# Reading an Antibody Interface on an MSP Domain

Target, an MSP domain-containing protein from Ascarididae: MPAAGGVSTHTLSNPSGVRLAFKVKSTNNNEYRLRPVYGFVEATGNSPLEITRSAGPPKNDKLVIQFKEAAADASDAAPLFKEGALLGELTLPLNAA

Starting antibody Fv, heavy and light variable domains: VH: QVQLKESGPGLVAPSQSLSITCTVSGFPDSYASYNWIRQPPGKGLEWLGMIAAKDVTIYNSALKSRLSITKDNSKSQVFLKMNSLQTDDTARYYCARVDLSLLLIFALEYWGQGTLVTVSA VL: DIQMTQTTSSLSASLGDRVTISCRASHDIRGLLNWYQQKPDGTLKLLIYYASILQSGVPSRFSGSGSGTDYSLTISNLEQEDVATYFCQQGLRLSLTFGGGTKLEIK

Modelled complex:
């Protein structure tokens, strides 16, 4: 991703057999905007994740995607992340040159 | 530290059933996705199916009528059963695991060494 | 199902060479592409996930690139231990599917 800024799109795949809720964080909230920050991935489905970087000096950062099981009828992912154990997390590099 | 090891019958007659056990050591996890893959001699890899959280199973659509995947979390074992074997089911059978850290990418992070199954009269 | 194609089934190169192995998907797989190395004894390991991220313990001479339907694995400074068959795999849809493999040999 260019240090001058830009947009990239990632796709999350869910082979777990259960519905997942996710929360996305970056190690650099000053230069990255994440859309969405909270969401769901249906069993066997996918979910897009858009990352926008504003211009800034070259840096090496990380994207962290936390996830946990969600009930089929849950309508909002954010409350699920206020407490309780995570099922797991995915870390992706965010490197800008 | 996670290790997977397949154990199977070696030789099976046509029309019989195949049973293979994948034993998981190190860090067994009931939420990981356990996958079966086979490779006929001199050919590529074919995904057979998986078992994941809450015993949810998904099978390769071309083979699903012949397949059953189960697991026993207390023994850290995953089982493959395949019915009505024919000679073209001769292959090396692998179990592989999608770990929780790569679950959203569906990458097969850990593999067993594979076990050869020959279907011959 | 998403079909994965590796048009080169066999490749011969010299030590120290730079080689590139191609993989094409029948549908846009949105970067959900993984690479595996199969040694001659049949052992398999994950090399690269999500098109371009090296798995822990994989030498930096391996790299991956691509998007959409077209992906590649590059090995720089080829070493004897790189004699293997390389498979791509899409992770977007079940059933999972693999490319046919590319066998790499040293001259």
């Amino acid at each position: 991703m260019p240090a001058a800024g830009g947009v990239s799109t990632h796709t999350l795949s869910n082979p777990s057999g259960v519905r997942l809720a996710f929360k996305v964080k970056s190690t650099n909230n000053n230069e990255y905007r994440l859309r969405p920050v909270y969401g769901f991935v249906e069993a066997t489905g996918n979910s897009p994740l858009e990352i926008t970087r504003s211009a800034g000096p070259p840096k090496n950062d990380k994207l962290v995607i936390q996830f946990k099981e969600a009930a089929a009828d849950a309508s909002d992912a954010a409350p699920l992340f206020k407490e309780g154990a995570l099922l797991g997390e995915l870390t992706l590099p965010l490197n800008a040159a | 530290q996670v290790q997977l090891k397949e154990s199977g019958p070696g030789l099976v007659a046509p029309s019989q059933s195949l049973s293979i056990t994948c034993t998981v050591s190190g860090f067994p996890d009931s939420y990981a996705s356990y996958n079966w893959i086979r490779q006929p001699p001199g050919k590529g890899l074919e995904w057979l199916g998986m078992i994941a959280a809450k015993d949810v199973t998904i099978y390769n659509s071309a083979l699903k009528s012949r397949l059953s995947i189960t697991k026993d979390n207390s023994k850290s074992q995953v089982f493959l059963k395949m019915n009505s074997l024919q000679t073209d089911d001769t292959a090396r059978y692998y179990c592989a695991r999608v770990d929780l850290s790569l679950l959203l990418i569906f990458a097969l992070e850990y593999w067993g060494q594979g076990t050869l199954v020959t279907v011959s009269a | 199902d998403i079909q994965m194609t590796q048009t080169t089934s066999s490749l011969s190169a010299s030590l120290g060479d730079r080689v590139t192995i191609s993989c094409r998907a029948s549908h846009d797989i949105r970067g959900l592409l993984n690479w595996y190395q199969q040694k001659p004894d049949g052992t398999l390991k994950l090399l690269i996930y999500y098109a371009s991220i090296l798995q822990s313990g994989v030498p930096s001479r391996f790299s991956g690139s691509g998007s959409g339907t077209d992906y590649s694995l590059t090995i720089s400074n080829l070493e004897q231990e790189d004699v293997a068959t390389y498979f791509c795999q899409q992770g977007l849809r079940l059933s999972l599917t693999f490319g046919g493999g590319t066998k790499l040999e040293i001259k």

The site spans the target's Ser8–Ser13 strand, its Pro15–Val18 loop, and other strand residues including Thr44, Asn46, Phe67, Glu69, Leu87 and Leu90–Pro93. Binder residues carry H: (heavy) or L: (light), while target residues have no prefix. Numbering is sequential along each chain.

Every structure and outcome here comes from computation, with nothing measured at the bench. Each mutant is compared with the parent sequence, the best design up to that point.

## 1. L:G31Y/L:L32G

Problem: In CDR-L1, L:Gly31 has no steady contact and L:Leu32 rests against Thr11. What happens when they become tyrosine and glycine?

Solution: The pair is predicted to stabilize the complex and is carried forward. L:Tyr31 lies against Ser8 and His10, L:Gly32 gives up Thr11, and L:Arg30 gains Thr9 and His10. Broader coverage of the strand probably outweighs the loss.

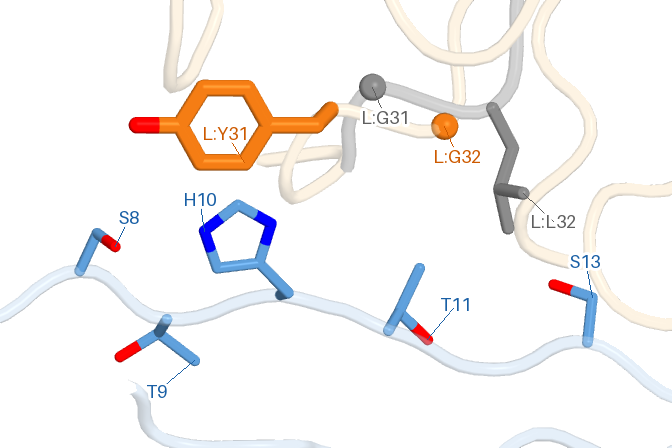
L:G31Y/L:L32G beside target Ser8, His10 and Thr11, with old side chains gray, new ones orange and target residues blue. These views use one predicted model apiece and draw its polar contacts as dashes; the text follows the consensus of the predictions, so the two can differ.

## 2. H:L100Y

Problem: H:Leu100 in CDR-H3 contacts Phe67 and Leu87. How does tyrosine compare?

Solution: The computed outcome is neutral, so the parent sequence stays. The ring only grazes both residues, while H:Leu103 trades Pro15 for Leu87. Extra bulk apparently adds no useful packing.

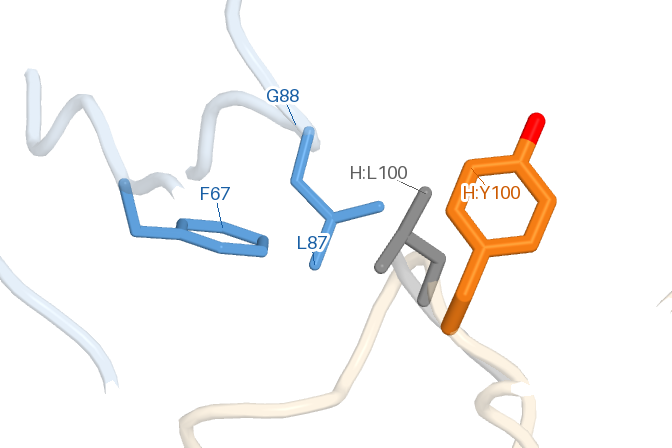
H:L100Y with target Phe67 and Leu87.

## 3. H:A53K

Problem: H:Ala53 in CDR-H2 just brushes Gly17 and Val18. What does lysine do here?

Solution: This edit is computed to be favorable and is kept. H:Lys53 settles against Val18, although H:Leu100 loses Phe67. Lysine's long hydrocarbon stem probably supplies packing that alanine is too short to make.

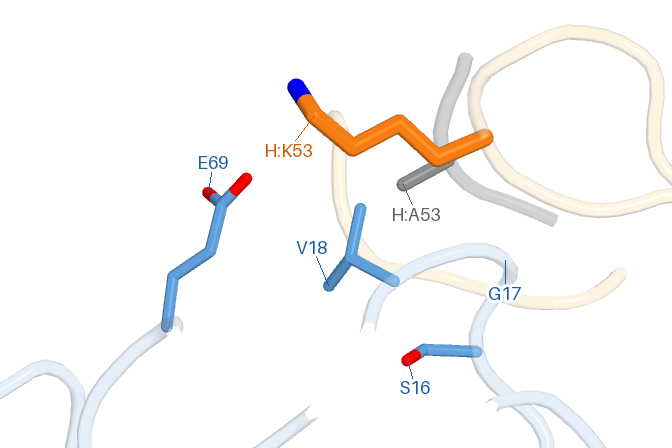
H:A53K with target Ser16, Gly17, Val18 and Glu69.

## 4. H:I58V/L:G32L

Problem: H:Ile58 in CDR-H2 touches Thr44, and L:Gly32 hardly reaches Thr11. What follows from shortening the first and restoring leucine at the second?

Solution: Predicted to stabilize the complex, this mutant becomes the parent sequence. H:Val58 keeps Thr44, and L:Leu32 recovers Thr11. H:Lys53 gains a backbone hydrogen bond with Ser16, and CDR-H3 contacts rearrange. Renewed packing on Thr11 is a plausible cause, but neither edit is tested alone.

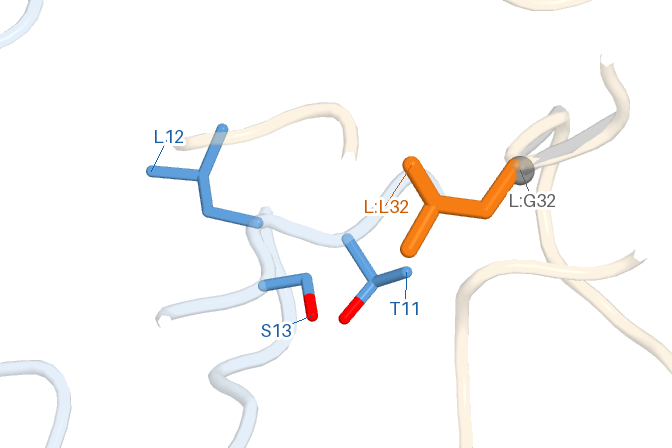
L:G32L with target Thr11, Leu12 and Ser13.

## 5. H:F106N/L:R30G/L:L92N

Problem: H:Phe106 in CDR-H3 contacts Pro15, and L:Arg30 covers Thr9, His10 and Thr11. L:Leu92 in CDR-L3 touches Thr11 and Asn46, bonding to the latter through its backbone. How do two asparagines and a glycine fare?

Solution: The combination is computed to be favorable, and all three edits are retained. H:Asn106 keeps Pro15 and hydrogen-bonds to Ser13. L:Gly30 forms a backbone-to-backbone bond with Thr11, and L:Asn92 adds side-chain bonds to Thr11 and Asn46. Small polar partners seem to suit these hydroxyl and amide groups, though the credit cannot be divided.

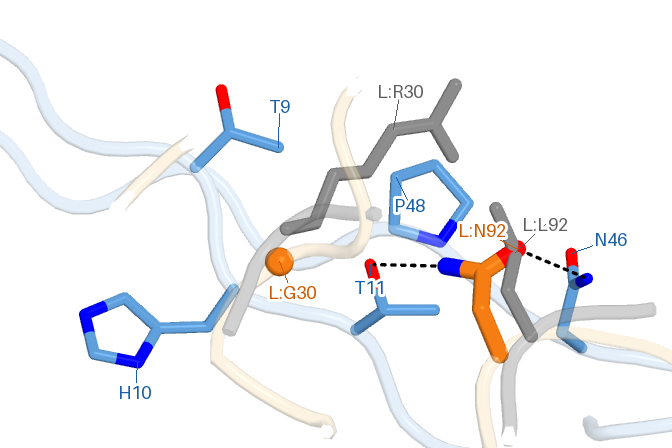
L:R30G/L:L92N with target Thr9, His10, Thr11 and Asn46.

## 6. H:Y31D/L:Y31F/L:L32Y

Problem: H:Tyr31 in CDR-H1 touches Val18 and Leu87 and hydrogen-bonds to Glu69. L:Tyr31 contacts Thr9 and His10, and L:Leu32 contacts Thr11. What if all three change?

Solution: The mutant is predicted to destabilize the complex greatly and is dropped. H:Asp31 only skims Leu87, L:Phe31 keeps just His10, and H:Leu104 loses Leu12 and its backbone bond with Ser13. L:Tyr32 bonds to the Thr11 backbone, and H:Lys53 and H:Lys54 form salt bridges with Glu69, evidently without compensating. Replacing a ring with an acid near Glu69 may contribute.

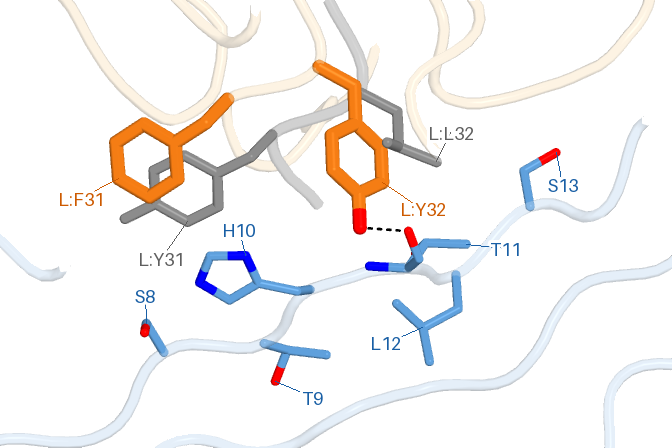
L:Y31F/L:L32Y along target Ser8 to Ser13.

## 7. H:L104N/L:L32H/L:Y50I

Problem: H:Leu104 in CDR-H3 contacts Leu12, Phe67 and Leu90 and pairs backbones with Ser13. L:Leu32 touches Thr11, while L:Tyr50 in CDR-L2 lies against His10 and Leu92, hydrogen-bonding to His10. What do these replacements do?

Solution: They are computed to be strongly unfavorable, leaving the parent sequence in place. H:Asn104 reaches the Ser13 backbone with its side chain but loses Leu12 and the backbone pairing. L:His32 leaves Thr11, and L:Ile50 touches Leu90 and Leu92 but not His10. A polar amide in a hydrophobic patch and the lost His10 bond are both plausible costs.

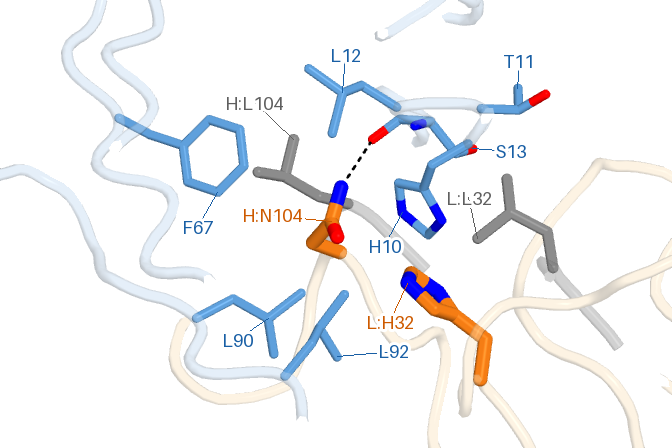
H:L104N/L:L32H with target Thr11, Leu12, Ser13, Phe67 and Leu90.

## 8. H:V98M/L:Y50T

Problem: H:Val98 in CDR-H3 grazes Pro15, and L:Tyr50 engages His10 and Leu92. How do methionine and threonine compare?

Solution: A large destabilization is predicted, and neither edit is kept. H:Met98 reaches Pro15, but L:Thr50 merely brushes Thr91 and Leu92, and the H:Lys53 bond with Ser16 disappears. Threonine is probably too short to replace the ring's hold on His10.

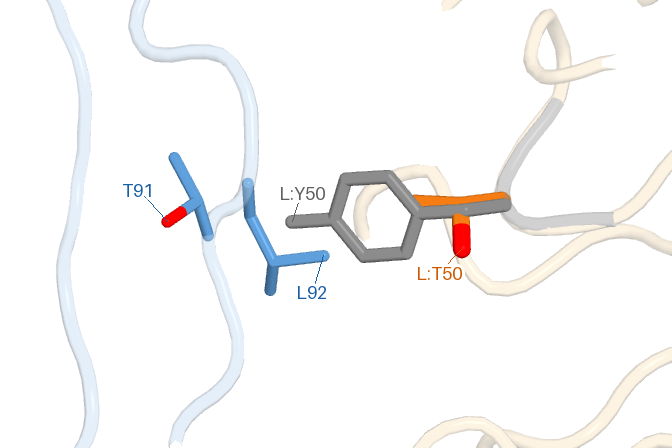
L:Y50T with target Thr91 and Leu92, the old binder overlaid on the new pose.

## 9. H:L104I/H:N106D/L:N92T

Problem: H:Leu104 sits against Leu12, Phe67 and Leu90. H:Asn106 hydrogen-bonds to Ser13, and L:Asn92 to Thr11 and Asn46. What comes of substituting similarly sized residues?

Solution: The set is computed to be unfavorable and is discarded. H:Ile104 exchanges Leu12 for Ile65 while keeping its backbone bond with Ser13. H:Asp106 and L:Thr92 still touch the target but make no side-chain hydrogen bonds, which may explain the decline.

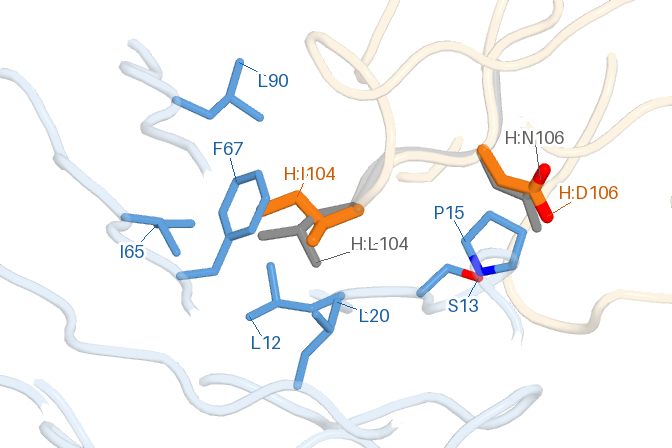
H:L104I/H:N106D with target Leu12, Ser13, Pro15, Ile65 and Phe67.

## 10. H:S33P/L:G91S

Problem: H:Ser33 in CDR-H1 touches Pro15, and the backbone of L:Gly91 in CDR-L3 bonds to Ser13. What changes with proline and serine?

Solution: Predicted stability is about the same, so the parent sequence stands. Both interactions survive, although H:Asn106 loses its Ser13 bond. The new side chains seem to fit without adding anything.

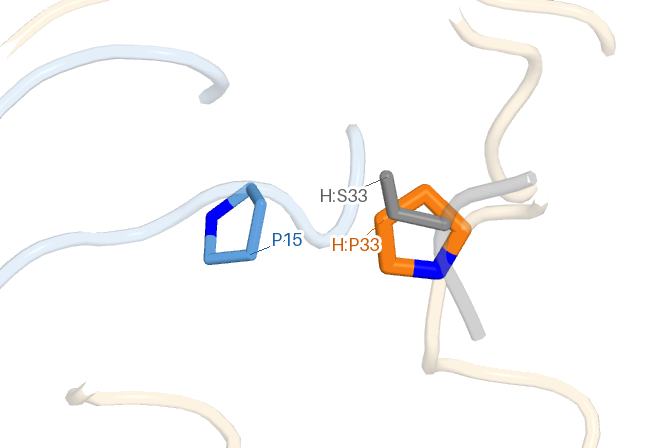
H:S33P with target Pro15.

## 11. H:K54H

Problem: H:Lys54 in CDR-H2 leans on Val18. What is the effect of histidine?

Solution: The edit is computed to be neutral and is not adopted. H:His54 only brushes Gly17 and Val18, and L:Asn92 loses a bond to Asn46. The lysine's contact probably contributes little.

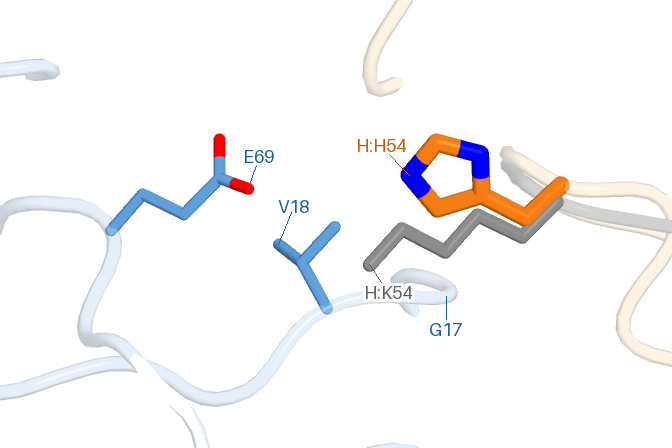
H:K54H with target Gly17, Val18 and Glu69.

## 12. H:A52V

Problem: H:Ala52 in CDR-H2 sits against Ser16. What do two more methyl groups do?

Solution: This single edit is predicted to destabilize the complex sharply and is rejected. H:Val52 still touches Ser16, but H:Lys53 loses its backbone bond there, H:Tyr31 loses Val18, and H:Ser33 loses Pro15. The branched side chain likely wedges the binder away from the target loop.

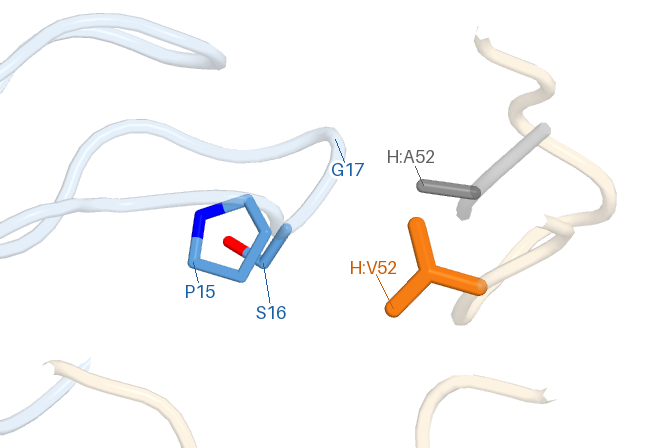
H:A52V with target Pro15, Ser16 and Gly17.

## 13. H:Y31F/H:I105R

Problem: H:Tyr31 touches Val18 and Leu87 and bonds to Glu69, while H:Ile105 in CDR-H3 contacts Leu90. How do phenylalanine and arginine fare?

Solution: The pair is computed to be unfavorable and is set aside. H:Phe31 preserves the packing but lacks the hydroxyl for Glu69, and H:Arg105 still meets Leu90. Either the missing bond or a charge beside leucine could be responsible.

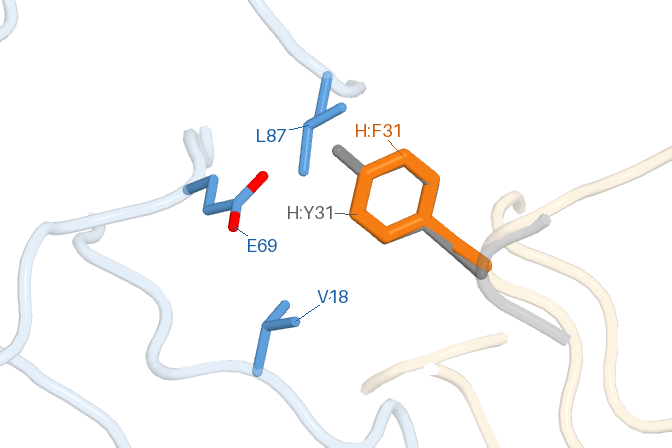
H:Y31F with target Val18, Glu69 and Leu87.

## 14. L:I29V

Problem: L:Ile29 in CDR-L1 has only a glancing contact with Thr11. What does valine change?

Solution: No appreciable change is predicted, and the parent sequence remains. L:Val29 is equally marginal, and L:Leu32 gains Ser13. The position probably lies too far from the target for one methyl group to matter.

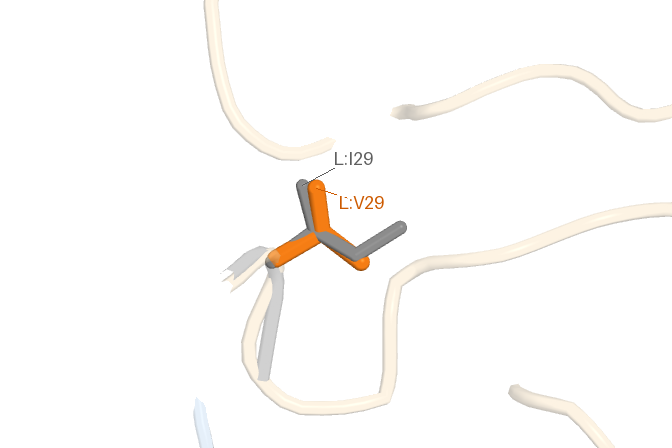
L:I29V, with no target residue near enough to be drawn.

## 15. H:V98I/L:Y50I/L:S52R

Problem: H:Val98 grazes Pro15, L:Tyr50 holds His10 and Leu92, and L:Ser52 in CDR-L2 skims Pro93. What results from two isoleucines and an arginine?

Solution: The mutant is computed to be highly unfavorable and is not kept. L:Arg52 reaches Pro93, but H:Ile98 has no steady contact and L:Ile50 retains only Leu92. H:Leu104 also loses Leu12 and its Ser13 bond. All the mutants lacking L:Tyr50 fare poorly, which implicates its hold on His10, although each carries other edits.

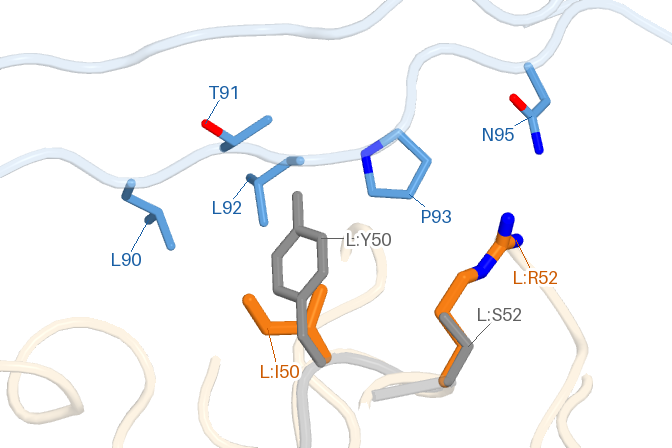
L:Y50I/L:S52R with target Leu90, Leu92 and Pro93, the old binder overlaid on the new pose.

## The final design

The best design overall is mutant 5: VH: QVQLKESGPGLVAPSQSLSITCTVSGFPDSYASYNWIRQPPGKGLEWLGMIAKKDVTVYNSALKSRLSITKDNSKSQVFLKMNSLQTDDTARYYCARVDLSLLLINALEYWGQGTLVTVSA VL: DIQMTQTTSSLSASLGDRVTISCRASHDIGYLLNWYQQKPDGTLKLLIYYASILQSGVPSRFSGSGSGTDYSLTISNLEQEDVATYFCQQGNRLSLTFGGGTKLEIK

It differs from the start by H:A53K/H:I58V/H:F106N/L:R30G/L:G31Y/L:L92N. Its complex is predicted to be far more stable, and its interface is modelled with confidence.

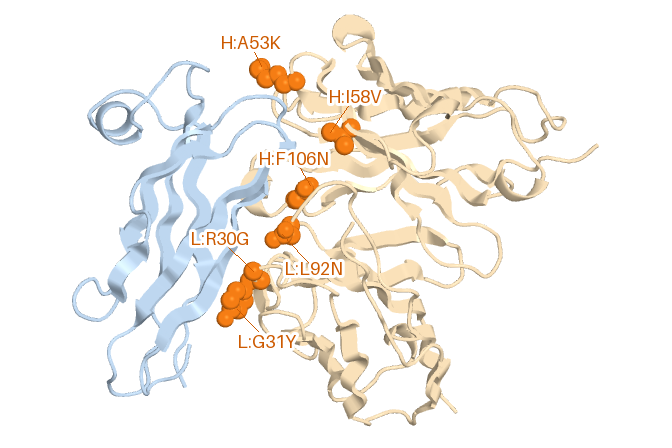
The final complex, with the target pale blue, the binder pale orange and side chains that differ from the start as orange spheres.

## What this target wants

Along the Ser8–Ser13 strand, the predictions favor aromatic cover and hydrogen bonds. L:Tyr31 and L:Tyr50 lie against His10, and L:Leu32 against Thr11. L:Asn92 and H:Asn106 offer neutral amides to Thr11, Asn46 and Ser13, supported by backbone bonds from L:Gly30, L:Gly91 and H:Leu104.

At the patch formed by Leu12, Phe67, Leu87 and Leu90, they favor the aliphatic H:Leu100, H:Leu104 and H:Ile105. Around the Pro15–Val18 loop, they favor a small H:Ala52, a long H:Lys53, and H:Tyr31 with its hydroxyl toward Glu69.

The clearest thing to avoid is added bulk at H:52. Evidence from combined edits also argues against replacing L:Tyr50 or H:Tyr31, putting polar or charged groups on the hydrophobic patch, and giving up the two asparagines' hydrogen bonds.